# Mutating a nanobody against a Halothiobacillus DUF2288 protein

The target, a DUF2288 domain-containing protein from Halothiobacillus: MTNELFPDDLSPDDLTPEERWSLFAGQTARIEWRELAPLFARGQVVLVDPALDLVDVAVAVADDNKSLVESWMQKAQFGLLDTKTAGTWAEGHTPIWAVVVHPWVLAQARQIQ

The starting nanobody: QVQLQESGGGLVQSGGSLRLSCAASRNISDFFGMGWYRQAPGNQRELVASIYGNGNKDYVDSVKGRFTISRDIAENTVYLQMNSLNPEDTAVYYCKGEDIINFKEVDYWGKGTQVTVSS

A model of the two together, with the target as the first chain:
């Protein structure tokens, strides 16, 4: 258990929807390309469209919400990180936010607010 | 504490086969990757094969076509099937498990198993 604020033996099924969302929100972080690059090479980085809330997507993936994920894929809002976008991120000028949902890292470019 | 235990090493004739096993103390589907490394005396430890959480695999060129990495999630075990062994494959083979915690790599290593290939 990486978050010591949660009780021992608590499973994801025991969390309220708000608690589950808060868990992923707390695990969402800004990341540098050098940390993503090995995961990209392994095919483990998912690109999430800037119009989507990254934490909402993380919850849907973790809940195995196939219909919602499929709808995002059909709209090209969710999919494996492509080489062109990865090249842009590798230039080091793109603020990238990410969250881990095993075995994936979900990543999204954001403008700094 | 994560523990990895290798088995299946031993002495084998050139051209023979061995299957290495790596049993994990936790669910291997929770790793971002697992792999086999080897170290011969006087050499640096080198990657042999990796299997990632999404099922993708990598091999060092010298073992392609001869070695196969696989996993059995239900048994929490990763395997390395080694065929067409030659004396250059002689080494201690180590299992590695890799996790990403707060976007930092956390590596777990087994104690190693000796593979010796005689001519």
């Amino acid at each position: 258990m990486t978050n010591e604020l949660f009780p021992d033996d608590l499973s994801p099924d025991d969390l309220t929807p708000e608690e589950r969302w808060s868990l992923f929100a707390g695990q969402t972080a800004r990341i540098e390309w050098r940390e993503l690059a090995p995961l990209f090479a392994r095919g483990q980085v998912v690109l999430v469209d800037p119009a989507l809330d990254l934490v909402d997507v993380a919850v849907a993936v973790a809940d195995d919400n196939k219909s919602l994920v499929e709808s995002w894929m059909q709209k090209a809002q969710f999919g494996l990180l492509d080489t062109k976008t990865a090249g842009t991120w590798a230039e080091g000028h793109t603020p990238i936010w990410a969250v881990v949902v095993h075995p994936w890292v979900l990543a999204q470019a954001r403008q700094i607010q | 504490q994560v523990q990895l235990q290798e088995s299946g090493g031993g002495l084998v004739q050139s051209g023979g086969s061995l299957r290495l096993s790596c049993a994990a103390s936790r669910n291997i589907s929770d790793f971002f990757g697992m792999g086999w490394y080897r170290q011969a005396p006087g050499n640096q430890r080198e990657l042999v094969a990796s299997i990632y959480g999404n099922g993708n695999k990598d091999y060092v060129d010298s073992v392609k076509g001869r070695f196969t990495i696989s996993r059995d999630i239900a048994e929490n075990t990763v395997y390395l099937q080694m065929n067409s062994l030659n004396p250059e494959d002689t080494a201690v083979y180590y299992c590695k498990g890799e996790d990403i915690i707060n976007f930092k790599e956390v590596d777990y290593w087994g104690k190693g198993t000796q593979v010796t290939v005689s001519s």

Numbering runs sequentially along each chain, not by an antibody scheme. Every structure and binding outcome here comes from computation rather than measurement.

All three of the nanobody's binding loops, or CDRs, meet the site. In CDR1, Phe32 lies against target Leu39, Val100 and His102 through Val105. In CDR2, Tyr52, Asn54 and Asn56 gather around target Arg42. In CDR3, Glu98 and Asp99 make polar contacts, while Phe103 covers a nonpolar patch of the target.

Each variant is compared with its parent, the best design so far.

## F103Y

Modelling F103Y suggests poorer binding. Binder Phe103 rests on target Ala29, Ile31, Ala98, Val99 and Val100, whereas the tyrosine variant cannot be placed reliably. The added hydroxyl may be costly to bury among these nonpolar residues.

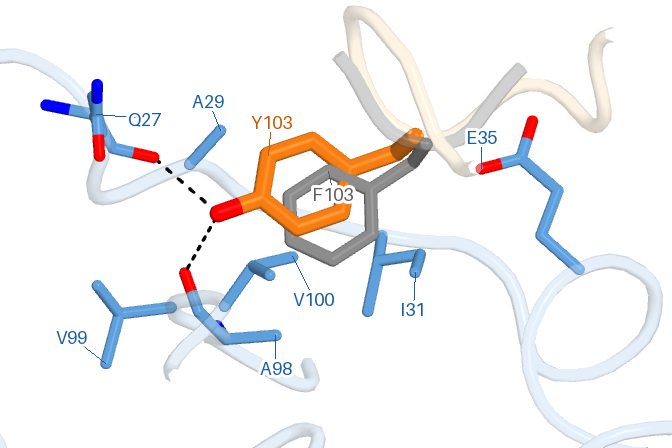
F103Y, with the old side chain in gray, the new one in orange, and target residues including Ala29, Ile31 and Val100 in blue. In every panel, a dashed line is a polar contact in that particular model; the discussion ignores those that don't recur across predictions.

## N54L and F103Y

The N54L/F103Y mutant is expected to bind far less tightly than the parent. Binder Asn54 hydrogen-bonds to the backbone of target Arg42 and Gly43, which a leucine side chain cannot do. No dependable pose emerges, but the steeper decline than with F103Y alone suggests that N54L adds harm.

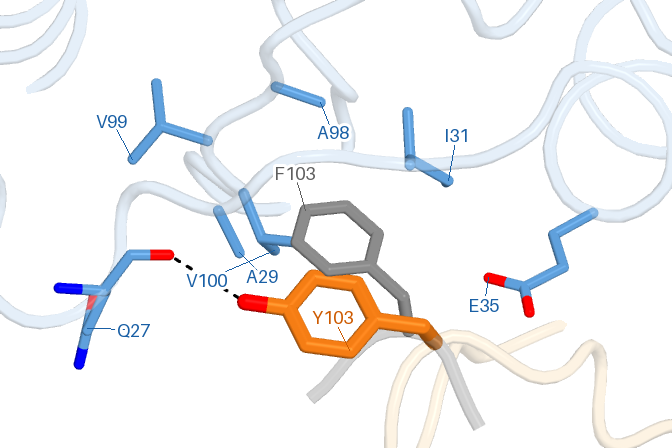
The F103Y mutation of this pair, near target Ala29, Ile31 and Ala98.

## F32V

In this binder, F32V sharply reduces predicted binding. Binder Phe32 spans target Leu39, Val100 and His102 through Val105. Short, branched valine probably lacks the reach for this surface, though its placement is uncertain.

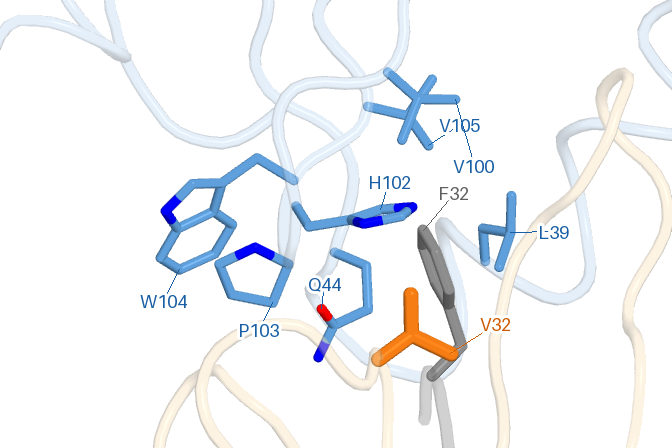
F32V beside target Leu39, His102 and Pro103.

## F32Y

If F32Y is made, binding is predicted to be much poorer. Binder position 32 keeps its ring, yet the complex is no longer well defined. The hydroxyl may crowd the target or be buried without a partner.

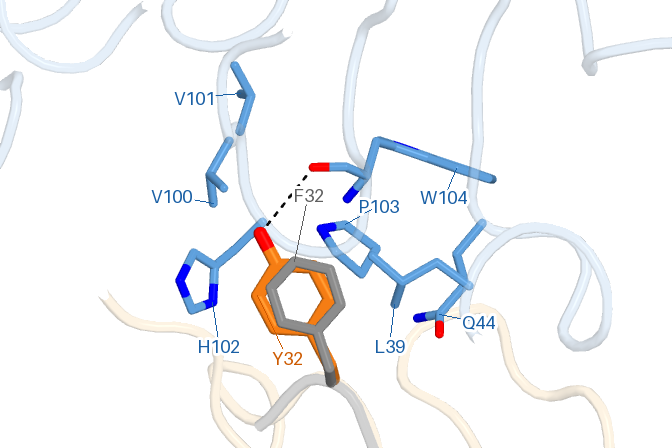
F32Y among target Leu39, Val100, His102 and Trp104.

## F32M

The calculation for F32M suggests better binding. Binder Met32 keeps this position's backbone hydrogen bond to target Gln44, while its packing narrows to His102 and Pro103. The contacts alone do not explain the gain, although flexible methionine may fit with less strain than a rigid ring. This variant becomes the parent.

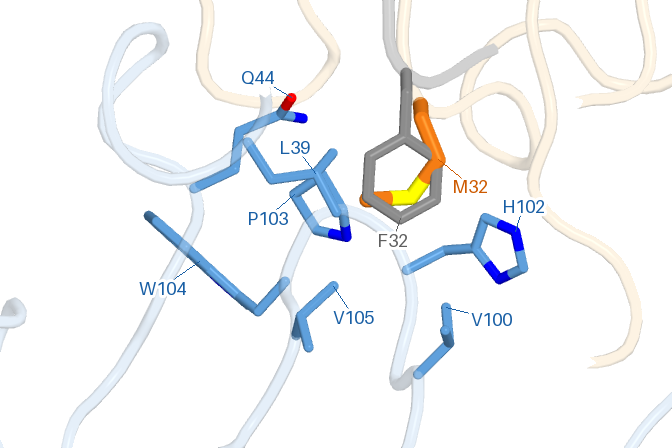
F32M with target Gln44, His102 and Pro103.

## E98K and D99H

The E98K/D99H mutant is predicted to bind far more weakly than the parent. Binder Glu98 forms a salt bridge with target Arg42, and binder Asp99 hydrogen-bonds to target His102. Lysine would plausibly repel the arginine, and histidine could disrupt the hydrogen bond. The variant has no trustworthy pose, and neither mutation can be blamed alone.

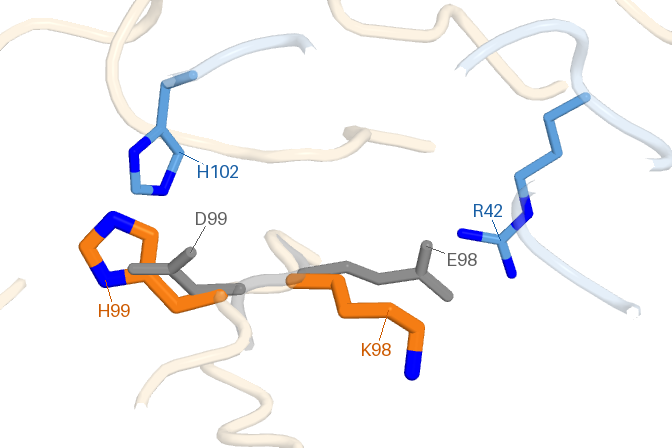
E98K and D99H laid onto the parent's pose, beside target Arg42 and His102.

## F31W and Y52L

Together, F31W and Y52L greatly reduce computed binding. In the parent, Phe31 only grazes target His102, while Tyr52 lies against target Arg42. The variant's placement is unclear. Aromatic rings pair well with arginine, so losing tyrosine may matter, but so may tryptophan's bulk.

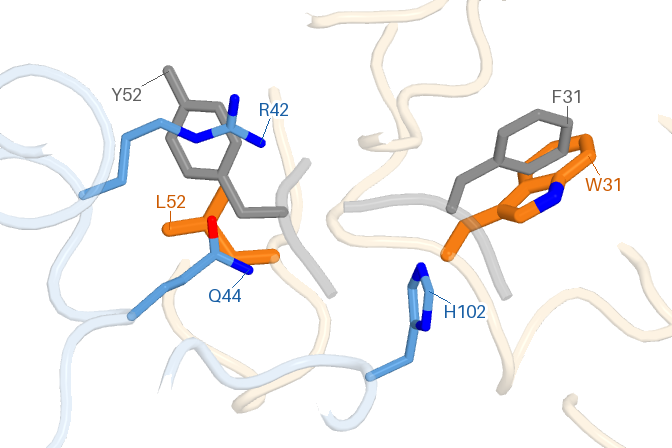
F31W and Y52L near target Arg42, Gln44 and His102.

## N54R

With N54R, binding is expected to be poorer. Binder Arg54 still touches target Trp104, as asparagine does, but gives up the hydrogen bonds to the backbone of target Arg42 and Gly43. Binder Phe103 also loses a contact it makes in the parent with target Val105. Arginine can donate hydrogen bonds, but is probably too long to make these.

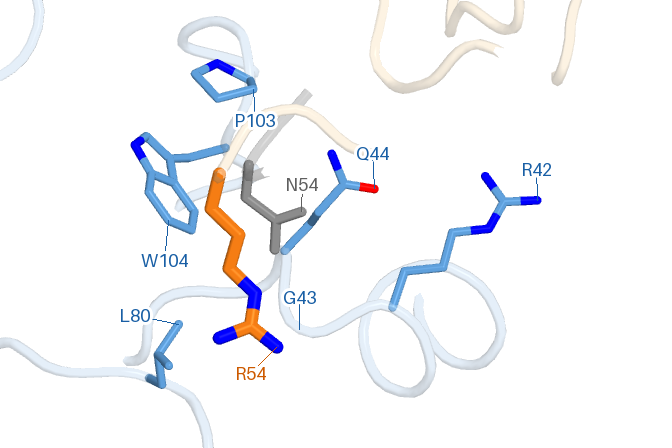
N54R beside target Arg42, Gly43 and Trp104.

## F103D

Modelling F103D points to much poorer binding. The binder's ring no longer covers the patch around target Ala29, Ile31 and Ala98, and no convincing pose remains. Aspartate would presumably shed water here with little to compensate its charge.

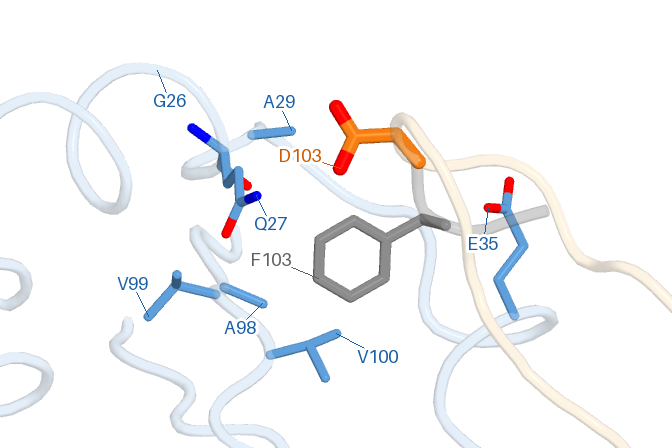
F103D superimposed on the parent's pose, near target Ala29, Ala98 and Val100.

## G53L

The G53L mutant is expected to hold the target far less firmly than the parent. Binder Gly53 just brushes target Gln44 and Pro103, and the leucine variant cannot be positioned with confidence. There may be no room for a side chain, or the loop may need backbone angles that favor glycine.

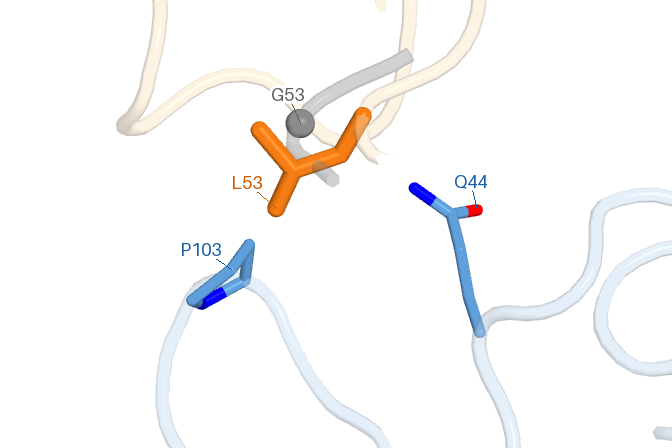
G53L next to target Gln44 and Pro103.

## N54F

Here, N54F strongly reduces predicted binding. Phenylalanine might seem a good partner for target Trp104, but no reliable complex results. Like leucine and arginine, it apparently cannot replace binder Asn54's hydrogen bonds to the target backbone.

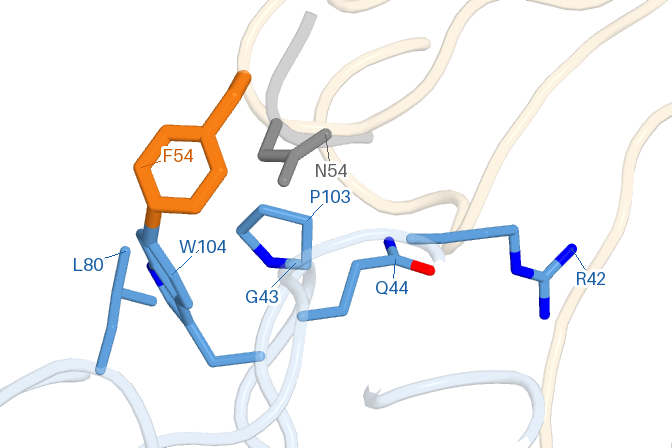
N54F with target Arg42, Gly43 and Trp104.

## Y52K

If Y52K is made, binding is predicted to be far poorer. The binder's ring against target Arg42 gives way to a positive charge. The pose is uncertain, but lost packing and charge repulsion are both plausible causes.

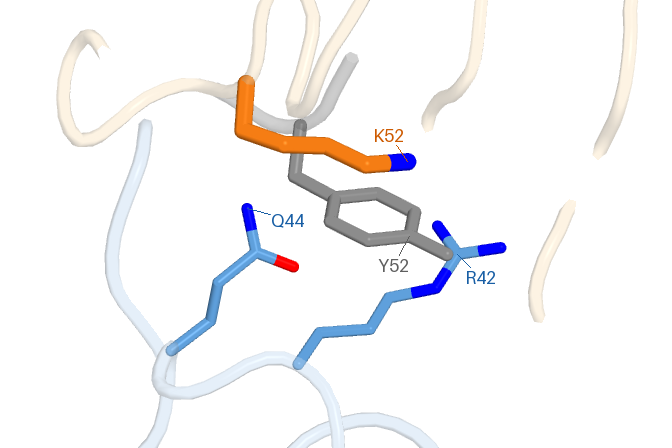
Y52K beside target Arg42 and Gln44.

## F31L and I100L

The prediction for F31L with I100L suggests better binding. Binder position 31 stays peripheral, now skimming target Pro103 as well as His102. At binder position 100, packing shifts from target Leu39 to Val100. Leucine's different branching may suit that surface, but either mutation could be responsible. Both join F32M in the new parent.

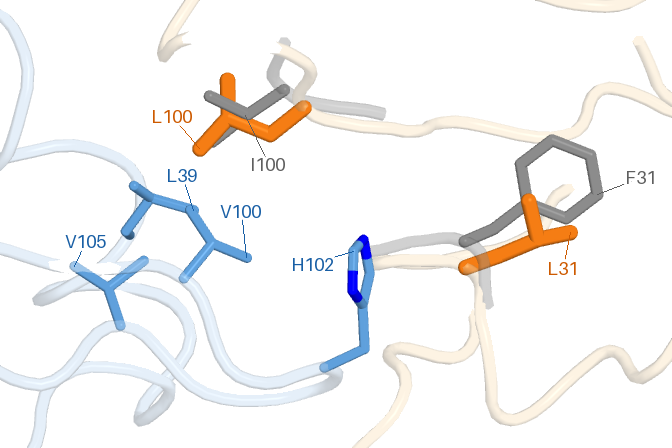
F31L and I100L near target Leu39, Val100 and His102.

## M32N

The M32N mutant is predicted to bind much less tightly than the parent. Binder Met32 lies against target His102 and Pro103, while the asparagine variant finds no clear placement. A short polar amide is probably a poor substitute for that nonpolar contact.

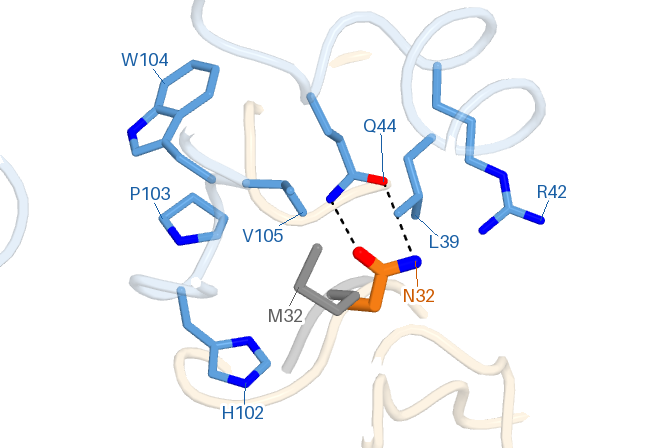
M32N among target Gln44, His102 and Pro103.

## F103L

In this binder, F103L boosts predicted binding. Binder Leu103 retains contact with target Ala29, Ile31 and Ala98 but releases Val99, Val100 and Val105. Meanwhile, binder Met32 gains packing against target Gln44, so the smaller side chain may let the nanobody settle more comfortably. F103L is carried forward.

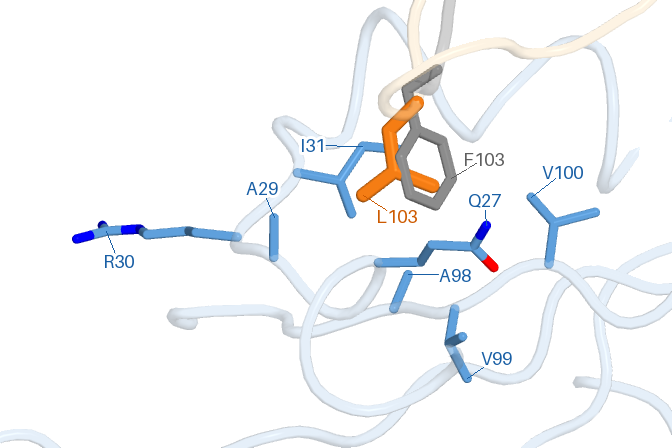
F103L beside target Ala29, Ile31 and Ala98.

## L103Y

With L103Y, binding is expected to be far poorer. Binder Tyr103 keeps leucine's contacts, reaches target Val100, and hydrogen-bonds to the backbone of target Gln27, Ala98 and Val99. However, packing is lost between binder Met32 and target Gln44, and between binder Leu100 and target Val100. The larger residue may gain its local bonds at the expense of the overall fit.

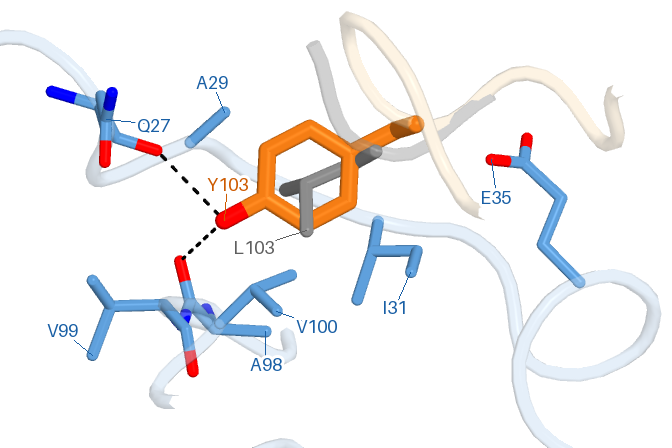
L103Y with target Gln27, Ala98, Val99 and Val100.

## Y52E and L103D

Modelling Y52E with L103D suggests much poorer binding. The binder loses its ring against target Arg42 and its leucine against target Ala29, Ile31 and Ala98, leaving no credible pose. Glutamate could in principle pair with arginine, but its effect cannot be separated from that of aspartate, which already fared badly in F103D.

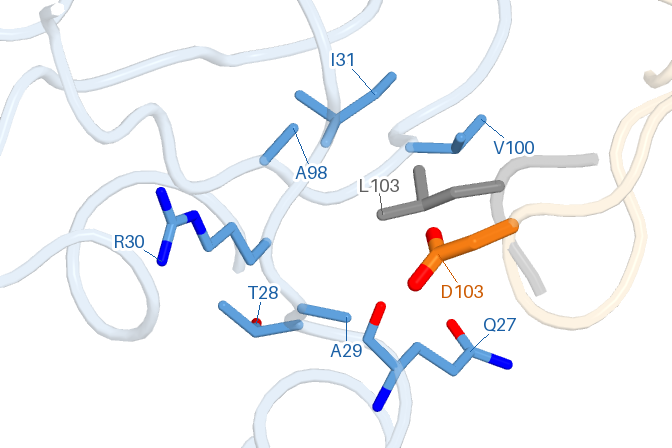
L103D from this pair, laid onto the parent's pose near target Ala29, Ile31 and Ala98.

## The resulting design

The best design carries F31L, F32M, I100L and F103L. Its interface is modelled with confidence, and it is predicted to bind far better than the starting nanobody.

Its sequence: QVQLQESGGGLVQSGGSLRLSCAASRNISDLMGMGWYRQAPGNQRELVASIYGNGNKDYVDSVKGRFTISRDIAENTVYLQMNSLNPEDTAVYYCKGEDLINLKEVDYWGKGTQVTVSS

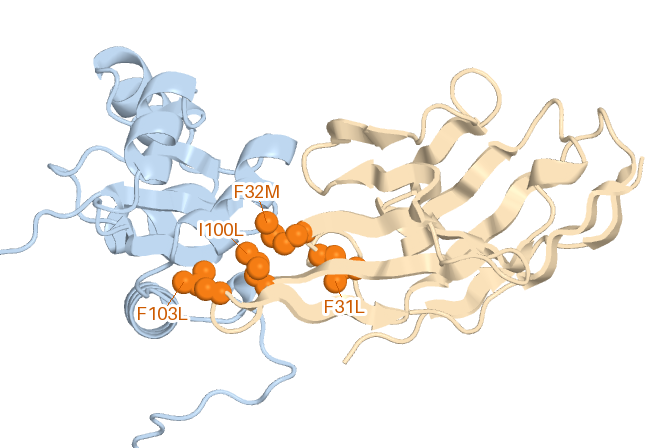
The final complex, with the target pale blue, the binder pale orange and the mutated side chains as orange spheres.

## What this target wants

The predictions favor medium-sized nonpolar side chains on the binder: methionine at 32 against target His102 and Pro103, and leucine at 103 against target Ala29, Ile31 and Ala98. Both outperform phenylalanine while touching less of the target. Binder Leu100, which ends up against target Leu39 and Val100, and the peripheral Leu31 are supported only as a pair.

Around target Arg42, the predictions favor keeping the binder's aromatic Tyr52, tiny Gly53 and hydrogen-bonding Asn54. The acidic pair Glu98 and Asp99 also appears worth preserving. Hydrogen bonds from binder Asp30 to target His102 and from binder Asn56 to target Arg42 persist, but are untested.

The changes to avoid in the binder, by these predictions, are tyrosine at 32 or 103, valine or asparagine at 32, aspartate at 103, bulk at 53 or 54, and positive charge near target Arg42.